Scientist: Which surface of the target, a DUF4923 family protein from Dysgonomonas, does this 93-residue minibinder cover? Here are the sequences.

Target: MKLKSFLSLFLFSAVLGVSFTSCDNDDDNNGGNNNADKLNGTLWKVSKTEANVEAKDSDIQKQVSDFIVKMNPEGGITYSFKDGKAQEKYGDKVFDLAKYTLKGDKIEFEKNDTTGISLTYKDSAIIGLSDVKKYVAEQLKIDTAQITKAEKKDTFISVLK

Starting binder: SIFSLDEVFSIIAKRRGLSEEEIEEFKREFAEAVKEAYNEDDEDDEDDEELYKEADEFLDYFQYRFYVYRAGASREELIDALEELVMAVLESQ

Predicted complex (target, then binder):
């Protein structure tokens, strides 16, 4: 528990460049946005992943697209929302996310949208968009200049349990 | 992974002048910390292959999130972040 919370906090600090003053959880109330906490008590599992790739070479475009649609871990990706806090289950590992609010269709996280993934709640689904160009180029050892766009789109559907 | 578990620790060894014995010890300590943080089901004794596989998967997830969030970051910035992560985990033990 203590180390798991530290690892989640450190990951967001290292990725975002956000400083935290201690390892203790900051138990803030949710942000006072009363646009309905429709997400509270809900669980969302990835049902589909799509790639939107533009590259200078059609073979590179196919290679990158094929990689993106297979990027998700065994076990998939799940988001859960409870009491103003979110968790991401990535395969068999659970990561605590920053506190969230829902503003219109956008799921916003405290302190600069700390997930690195754009989450939109609309039409009974959550859509995750992320720019994976740099990661995929590095993984496949492709010169990044060969790829002009590499977007990963994840569609999450509600798990009703 | 962009950098595997072994590659990350090889880089750290070179930067800090650590012996092979020190790095193998630190690598195991790091992997056990990751296992303890995320493996709440203690069903079976795990062998070293599974231990290091789990740590490698964690590092891959970190590298994925790093570049998704910091798409303009350099490879050197990723290496620096990986070292900082590893050292922070080891120091917390």
């Amino acid at each position: 528990m203590k180390l798991k919370s530290f690892l989640s906090l450190f990951l967001f600090s290292a990725v975002l460049g956000v400083s935290f003053t201690s390892c203790d959880n900051d138990d803030d109330n949710n942000g006072g946005n009363n646009n309905a906490d429709k997400l509270n008590g809900t669980l969302w599992k990835v049902s589909k992943t799509e790639a939107n790739v533009e590259a200078k070479d059609s073979d590179i475009q196919k290679q990158v697209s094929d990689f993106i649609v297979k990027m998700n871990p065994e076990g998939g990706i799940t988001y859960s929302f409870k009491d103003g806090k979110a968790q991401e289950k990535y395969g068999d590992k659970v990561f605590d996310l920053a506190k969230y609010t829902l503003k219109g269709d956008k799921i916003e996280f405290e302190k600069n949208d700390t997930t690195g993934i754009s989450l939109t709640y609309k039409d009974s689904a959550i859509i995750g968009l992320s720019d994976v160009k740099k990661y995929v180029a590095e993984q496949l050892k492709i010169d990044t200049a060969q790829i002009t766009k590499a977007e990963k789109k994840d569609t999450f559907i509600s798990v009703l349990k | 992974s962009i950098f595997s578990l072994d590659e990350v620790f090889s880089i750290i060894a070179k930067r800090r002048g650590l012996s092979e014995e020190e790095i193998e010890e630190f690598k195991r300590e790091f992997a056990e910390a990751v296992k303890e943080a995320y493996n709440e089901d203690d069903e079976d004794d795990e062998d070293d292959e599974e231990l290091y596989k789990e740590a490698d998967e964690f590092l891959d997830y970190f590298q994925y999130r790093f570049y998704v969030y910091r798409a303009g970051a350099s490879r050197e910035e990723l290496i620096d972040a990986l070292e900082e992560l590893v050292m922070a985990v080891l120091e917390s033990q």

Colleague: It covers a greasy helix near the target's N-terminus, including L7, F10 and L11, a strand surface around E88 to F95, and a helical patch at K134 to Q139. The binder's third helix supplies much of the contact. All structures and binding outcomes here are computed estimates, and none has been measured.

Scientist: The first trial introduces I2W and L85W into the binder. What happens to binding?

Colleague: Predicted binding falls sharply. Binder loop residue I2 rests against target Y135 and E138, with a backbone hydrogen bond to Q139, while L85, in the fourth helix, meets target F10. The variant has no reliable placement, so crowding by either tryptophan is only a guess.

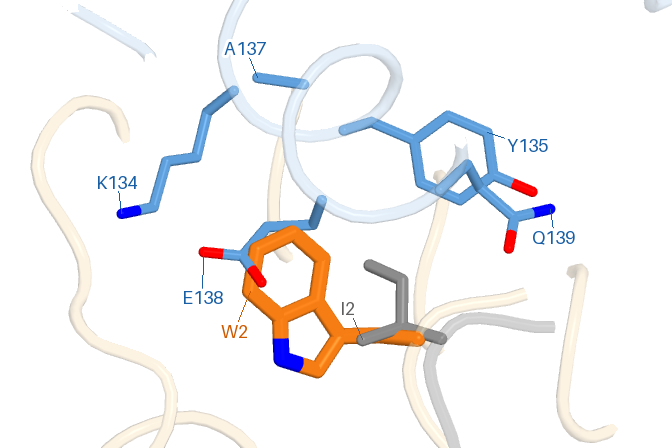
I2W overlaid on the starting pose near target Y135, E138 and Q139, with the old side chain gray, the new one orange and target residues blue. Dashes in these pictures mark polar contacts in a single prediction; the text follows the consensus of the predictions, so the two can differ.

Scientist: How would you describe the impact of D60E with A73D?

Colleague: Strongly negative, most likely. D60, in the third helix, hydrogen-bonds to target Y135, whereas the longer glutamate only grazes it, suggesting that reach matters. Loop position 73 merely brushes target K134 either way. Binder E54 also loses its salt bridge to target K93.

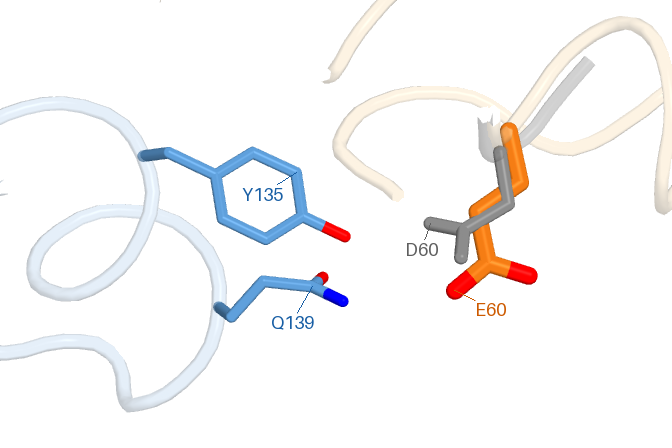
D60E beside target Y135 and Q139.

Scientist: Do I2Y and R65N make the binder less effective?

Colleague: Yes, far less, by prediction. Tyrosine adds bulk at position 2, and asparagine lacks the charge that pairs third-helix R65 with target E88. No trustworthy complex emerges, so the new contacts are unknown.

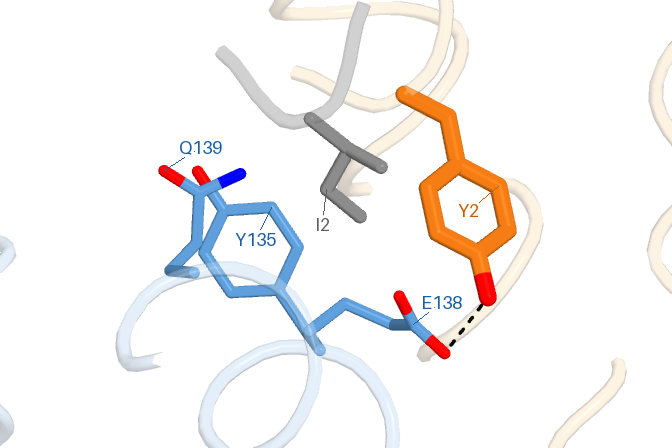
I2Y beside target Y135, E138 and Q139.

Scientist: Suppose we introduce Y64Q and A88V. What happens?

Colleague: Modelled binding drops steeply. The third helix's Y64 lies against target M71, Y90 and Y135. Glutamine still reaches them, hydrogen-bonding to Y90, but may fill this hydrophobic site less well. Binder position 88 keeps touching target F6 and F10, and neither substitution is tested alone.

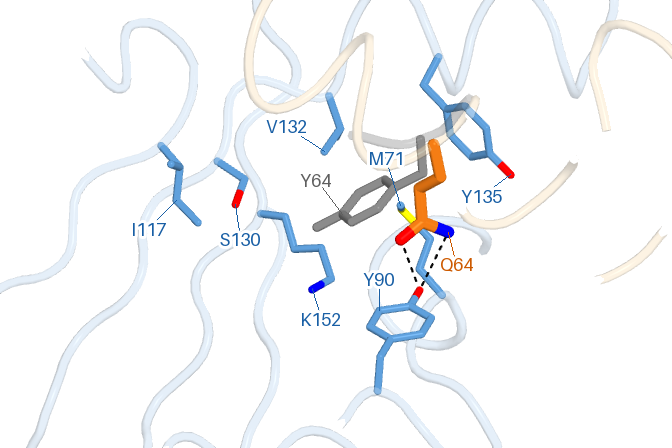
Y64Q among target M71, Y90 and Y135.

Scientist: What is the impact of Y38R with A73Q?

Colleague: Very unfavorable, the predictions say. Y38, in the second helix, nestles among target K4, L7, K93 and F95. Arginine retains only K93, placing positive charge beside positive charge, a plausible cause. Q73 hardly reaches target K134, and binder D60 loses its hydrogen bond.

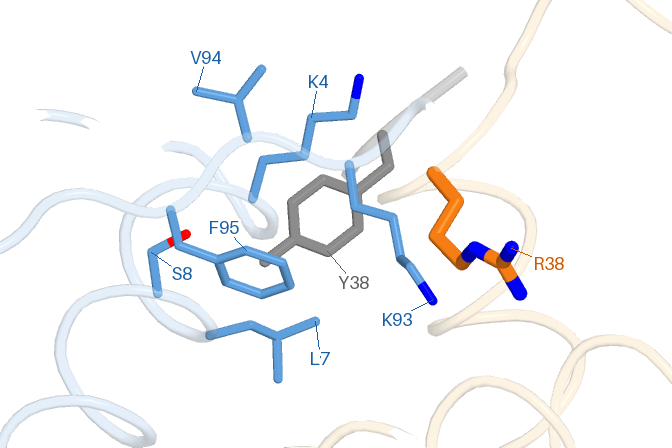
Y38R near target K4, L7, K93 and F95.

Scientist: Is the binder less effective with I2V and R65L?

Colleague: Yes, it is expected to be much weaker. The smaller valine keeps target E138 but lets go of Y135 and Q139. L65 trades the salt bridge with target E88 for greasy contact with L11 and V15, which apparently fails to offset the combined losses.

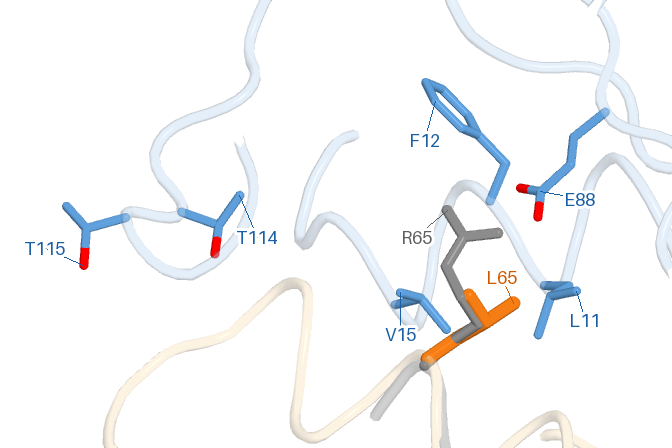
R65L near target L11, V15 and E88.

Scientist: What happens to binding with Y61Q and Y69L?

Colleague: Computed binding decreases greatly. Both sit in the third helix, where Y61 contacts target L11, Y90 and F95 and hydrogen-bonds to E88, while Y69 touches target V15, L16 and D113. Both rings go, and the variant's placement is too uncertain to show which matters.

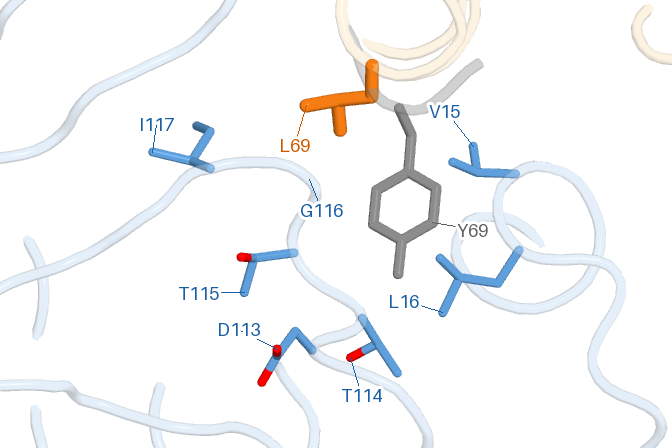
Y69L overlaid on the starting pose near target V15, L16 and D113.

Scientist: How would you describe the effect of Y61R with F66V?

Colleague: Strongly negative, most likely, again without a dependable complex. Binder F66 only skims target V15, so I suspect Y61 more. Its ring suits hydrophobic neighbors while its hydroxyl can bond to an acid, a combination that neither glutamine nor arginine reproduces.

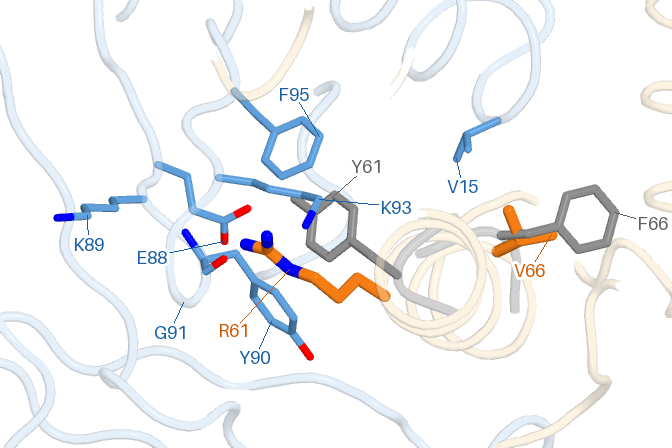
Y61R and F66V overlaid on the starting pose near target V15, E88, Y90 and F95.

Scientist: Do I2V and Y69F weaken the binder?

Colleague: Yes, in the prediction. Valine again loses target Y135 and Q139. F69, lacking the hydroxyl, keeps target V15 and swaps L16 and D113 for I117. Binder V68 gains a backbone hydrogen bond to target G116, but the E54 salt bridge disappears.

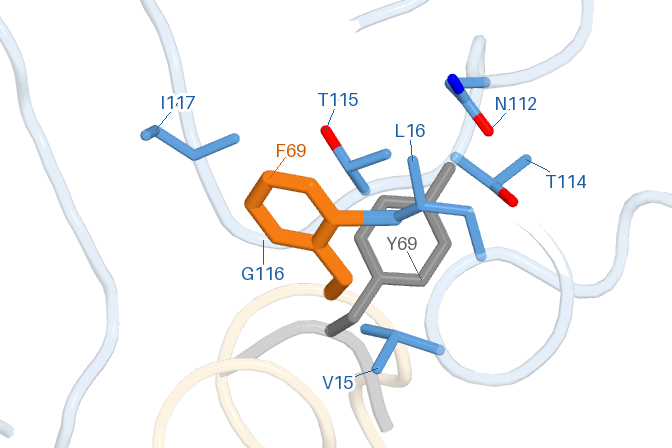
Y69F near target V15, L16 and I117.

Scientist: Say we introduce R65L and V68K. What happens?

Colleague: Predicted binding declines steeply. V68, in the third helix, touches target I117. Lysine keeps that contact, hydrogen-bonds to target Y79 and takes over the E88 salt bridge, while L65 meets target V15 and F95. Confining a charge there may cost more than the new bonds repay.

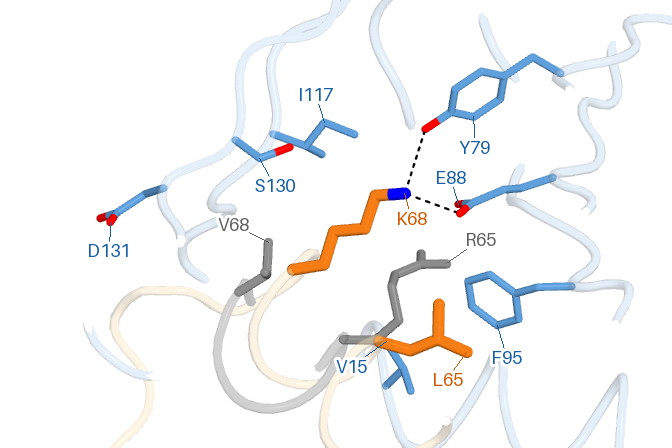
V68K and R65L near target V15, Y79, E88, F95 and I117.

Scientist: And the impact of Y67R with V68I?

Colleague: Negative, most likely. The third helix's Y67 lies along target K134, Y135 and E138. Arginine keeps these and forms a salt bridge with E138, but K134's like charge may offset that. At 68, isoleucine leaves target I117 for G116, S130 and V132.

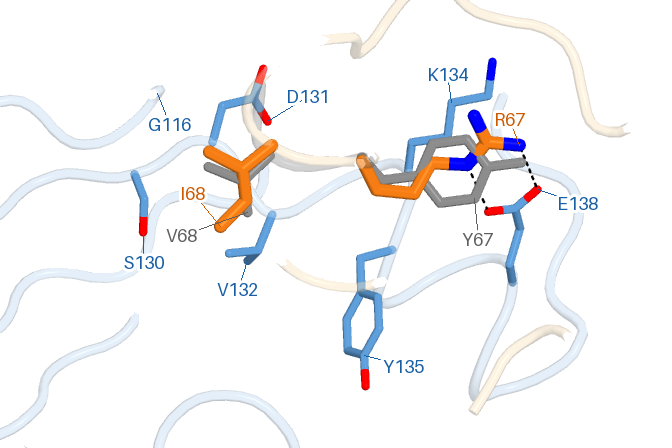
Y67R and V68I near target G116, V132, K134, Y135 and E138.

Scientist: Do E40S and V68T make it less effective?

Colleague: Yes, according to the modelling. Binder loop residue E40 just brushes target K4, and serine makes no lasting contact. Threonine still meets target I117, though its hydroxyl may suit that greasy neighbor poorly. The starting binder remains the best design so far.

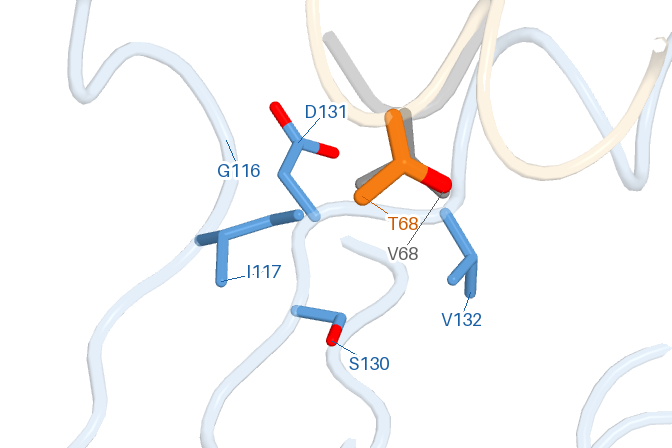
V68T beside target G116 and I117.

Scientist: What happens when we introduce Y69A and E84R?

Colleague: Predicted binding increases, making this the best design so far, and both substitutions carry forward. Alanine gives up target V15, L16 and D113 and sits against T115. In the fourth helix, E84 contacts target F10, whereas arginine only grazes F10 and A14. Binder F58 gains target K93, and R65 gains I117. Less bulk at 69 may let the helix settle, but E84R could equally contribute.

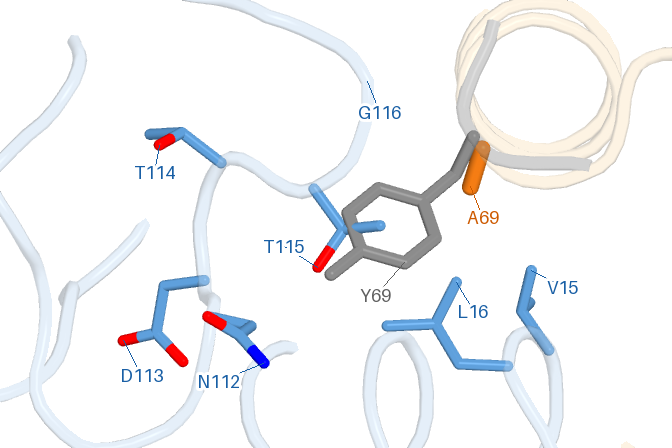
Y69A near target V15, L16, D113 and T115.

Scientist: On that design, how would you describe V68I with R75Y?

Colleague: Unfavorable, by prediction. V68 now touches target G116, and isoleucine adds I117 and V132, but binder R65 loses I117 and A69 loses T115. In the fourth helix, tyrosine turns R75's salt bridge with target E138 into a hydrogen bond. Either crowding or the lost charge could be responsible.

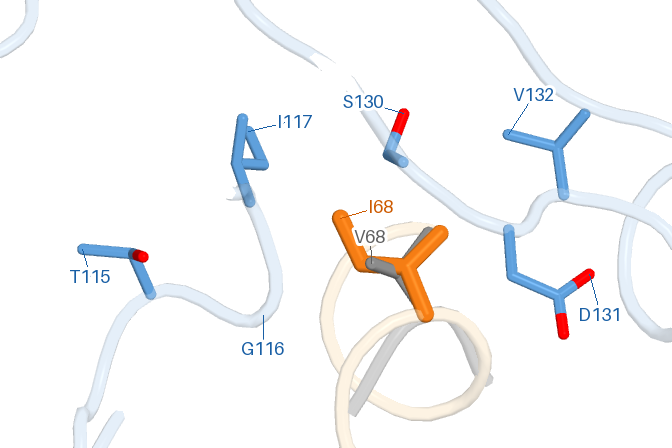
V68I near target G116, I117 and V132.

Scientist: Do Y38I and A71P render the binder less effective?

Colleague: No, the predictions make it more effective, and both join the best design so far. Isoleucine keeps tyrosine's contacts with target K4, L7, K93 and F95 and adds a backbone hydrogen bond to V94. Nearby, binder N39 hydrogen-bonds to target D92, and E40 forms a salt bridge with K89. A compact, branched side chain may let this segment approach the strand. Loop residue P71 scarcely meets target K134, though its stiffness might help.

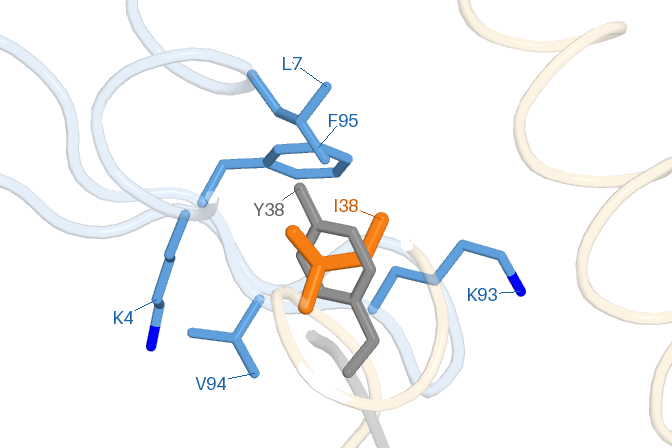
Y38I among target K4, L7, K93, V94 and F95.

Scientist: What happens with I2M and I38F?

Colleague: Modelled binding decreases. Methionine touches target Y135, E138 and Q139 but loses the backbone hydrogen bond. F38 keeps its neighbors, yet the bond to target V94 goes, along with binder N39's hydrogen bond and E40's salt bridge. That fits the idea that a ring holds this segment away, though I2M clouds the comparison.

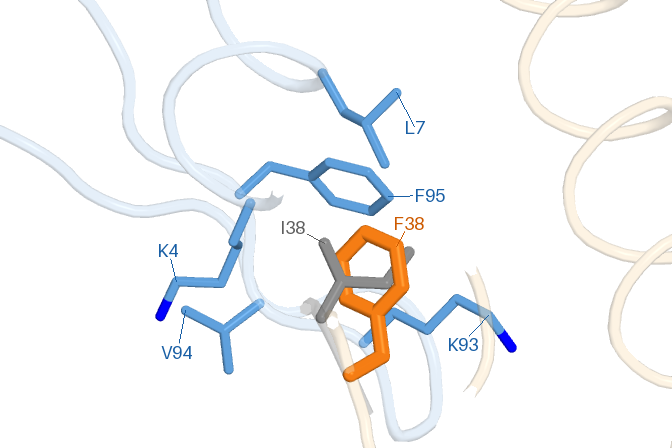
I38F among target K4, L7, K93, V94 and F95.

Scientist: Which design comes out best overall?

Colleague: The one carrying Y38I, Y69A, A71P and E84R. It is predicted to bind far better than the start, with a confidently modelled interface.

Final binder: SIFSLDEVFSIIAKRRGLSEEEIEEFKREFAEAVKEAINEDDEDDEDDEELYKEADEFLDYFQYRFYVARPGASREELIDALERLVMAVLESQ

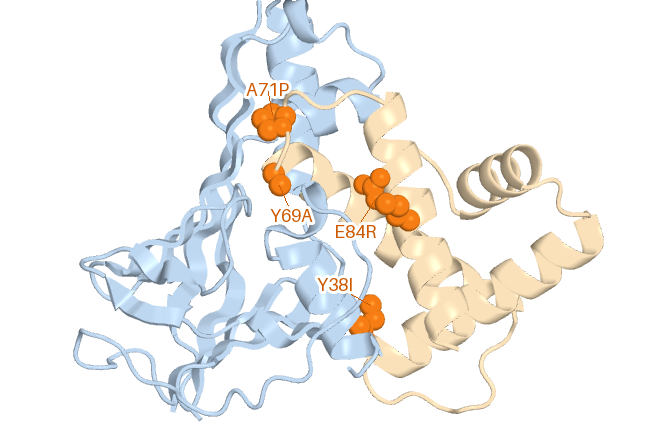
The final complex, with the target pale blue, the binder pale orange and side chains that differ from the start as orange spheres.

Scientist: So what does this target want from a binder?

Colleague: The predictions favor an aromatic core, with binder F58, Y61 and F62 covering the region around target L11 and F95, and Y64 and Y67 against target Y135. Hydrophobic L85, A88 and V89 line the target's N-terminal helix. They favor isoleucine at binder positions 2 and 38, valine at 68 and a small residue at 69.

Around that core, they favor binder D60 bonding to target Y135, R75 pairing with E138, and N39 and E40 engaging D92 and K89. Binder R65 is worth keeping too, although it ends up against target L11, F12 and I117 without its original salt bridge.

They disfavor replacing the rings at binder 61, 64 and 67 with polar side chains, enlarging 2 or 68, and putting positive charge beside target K93 or K134. Every trial pairs its substitutions, so these preferences are inferences, and an added contact alone is no promise of stronger predicted binding.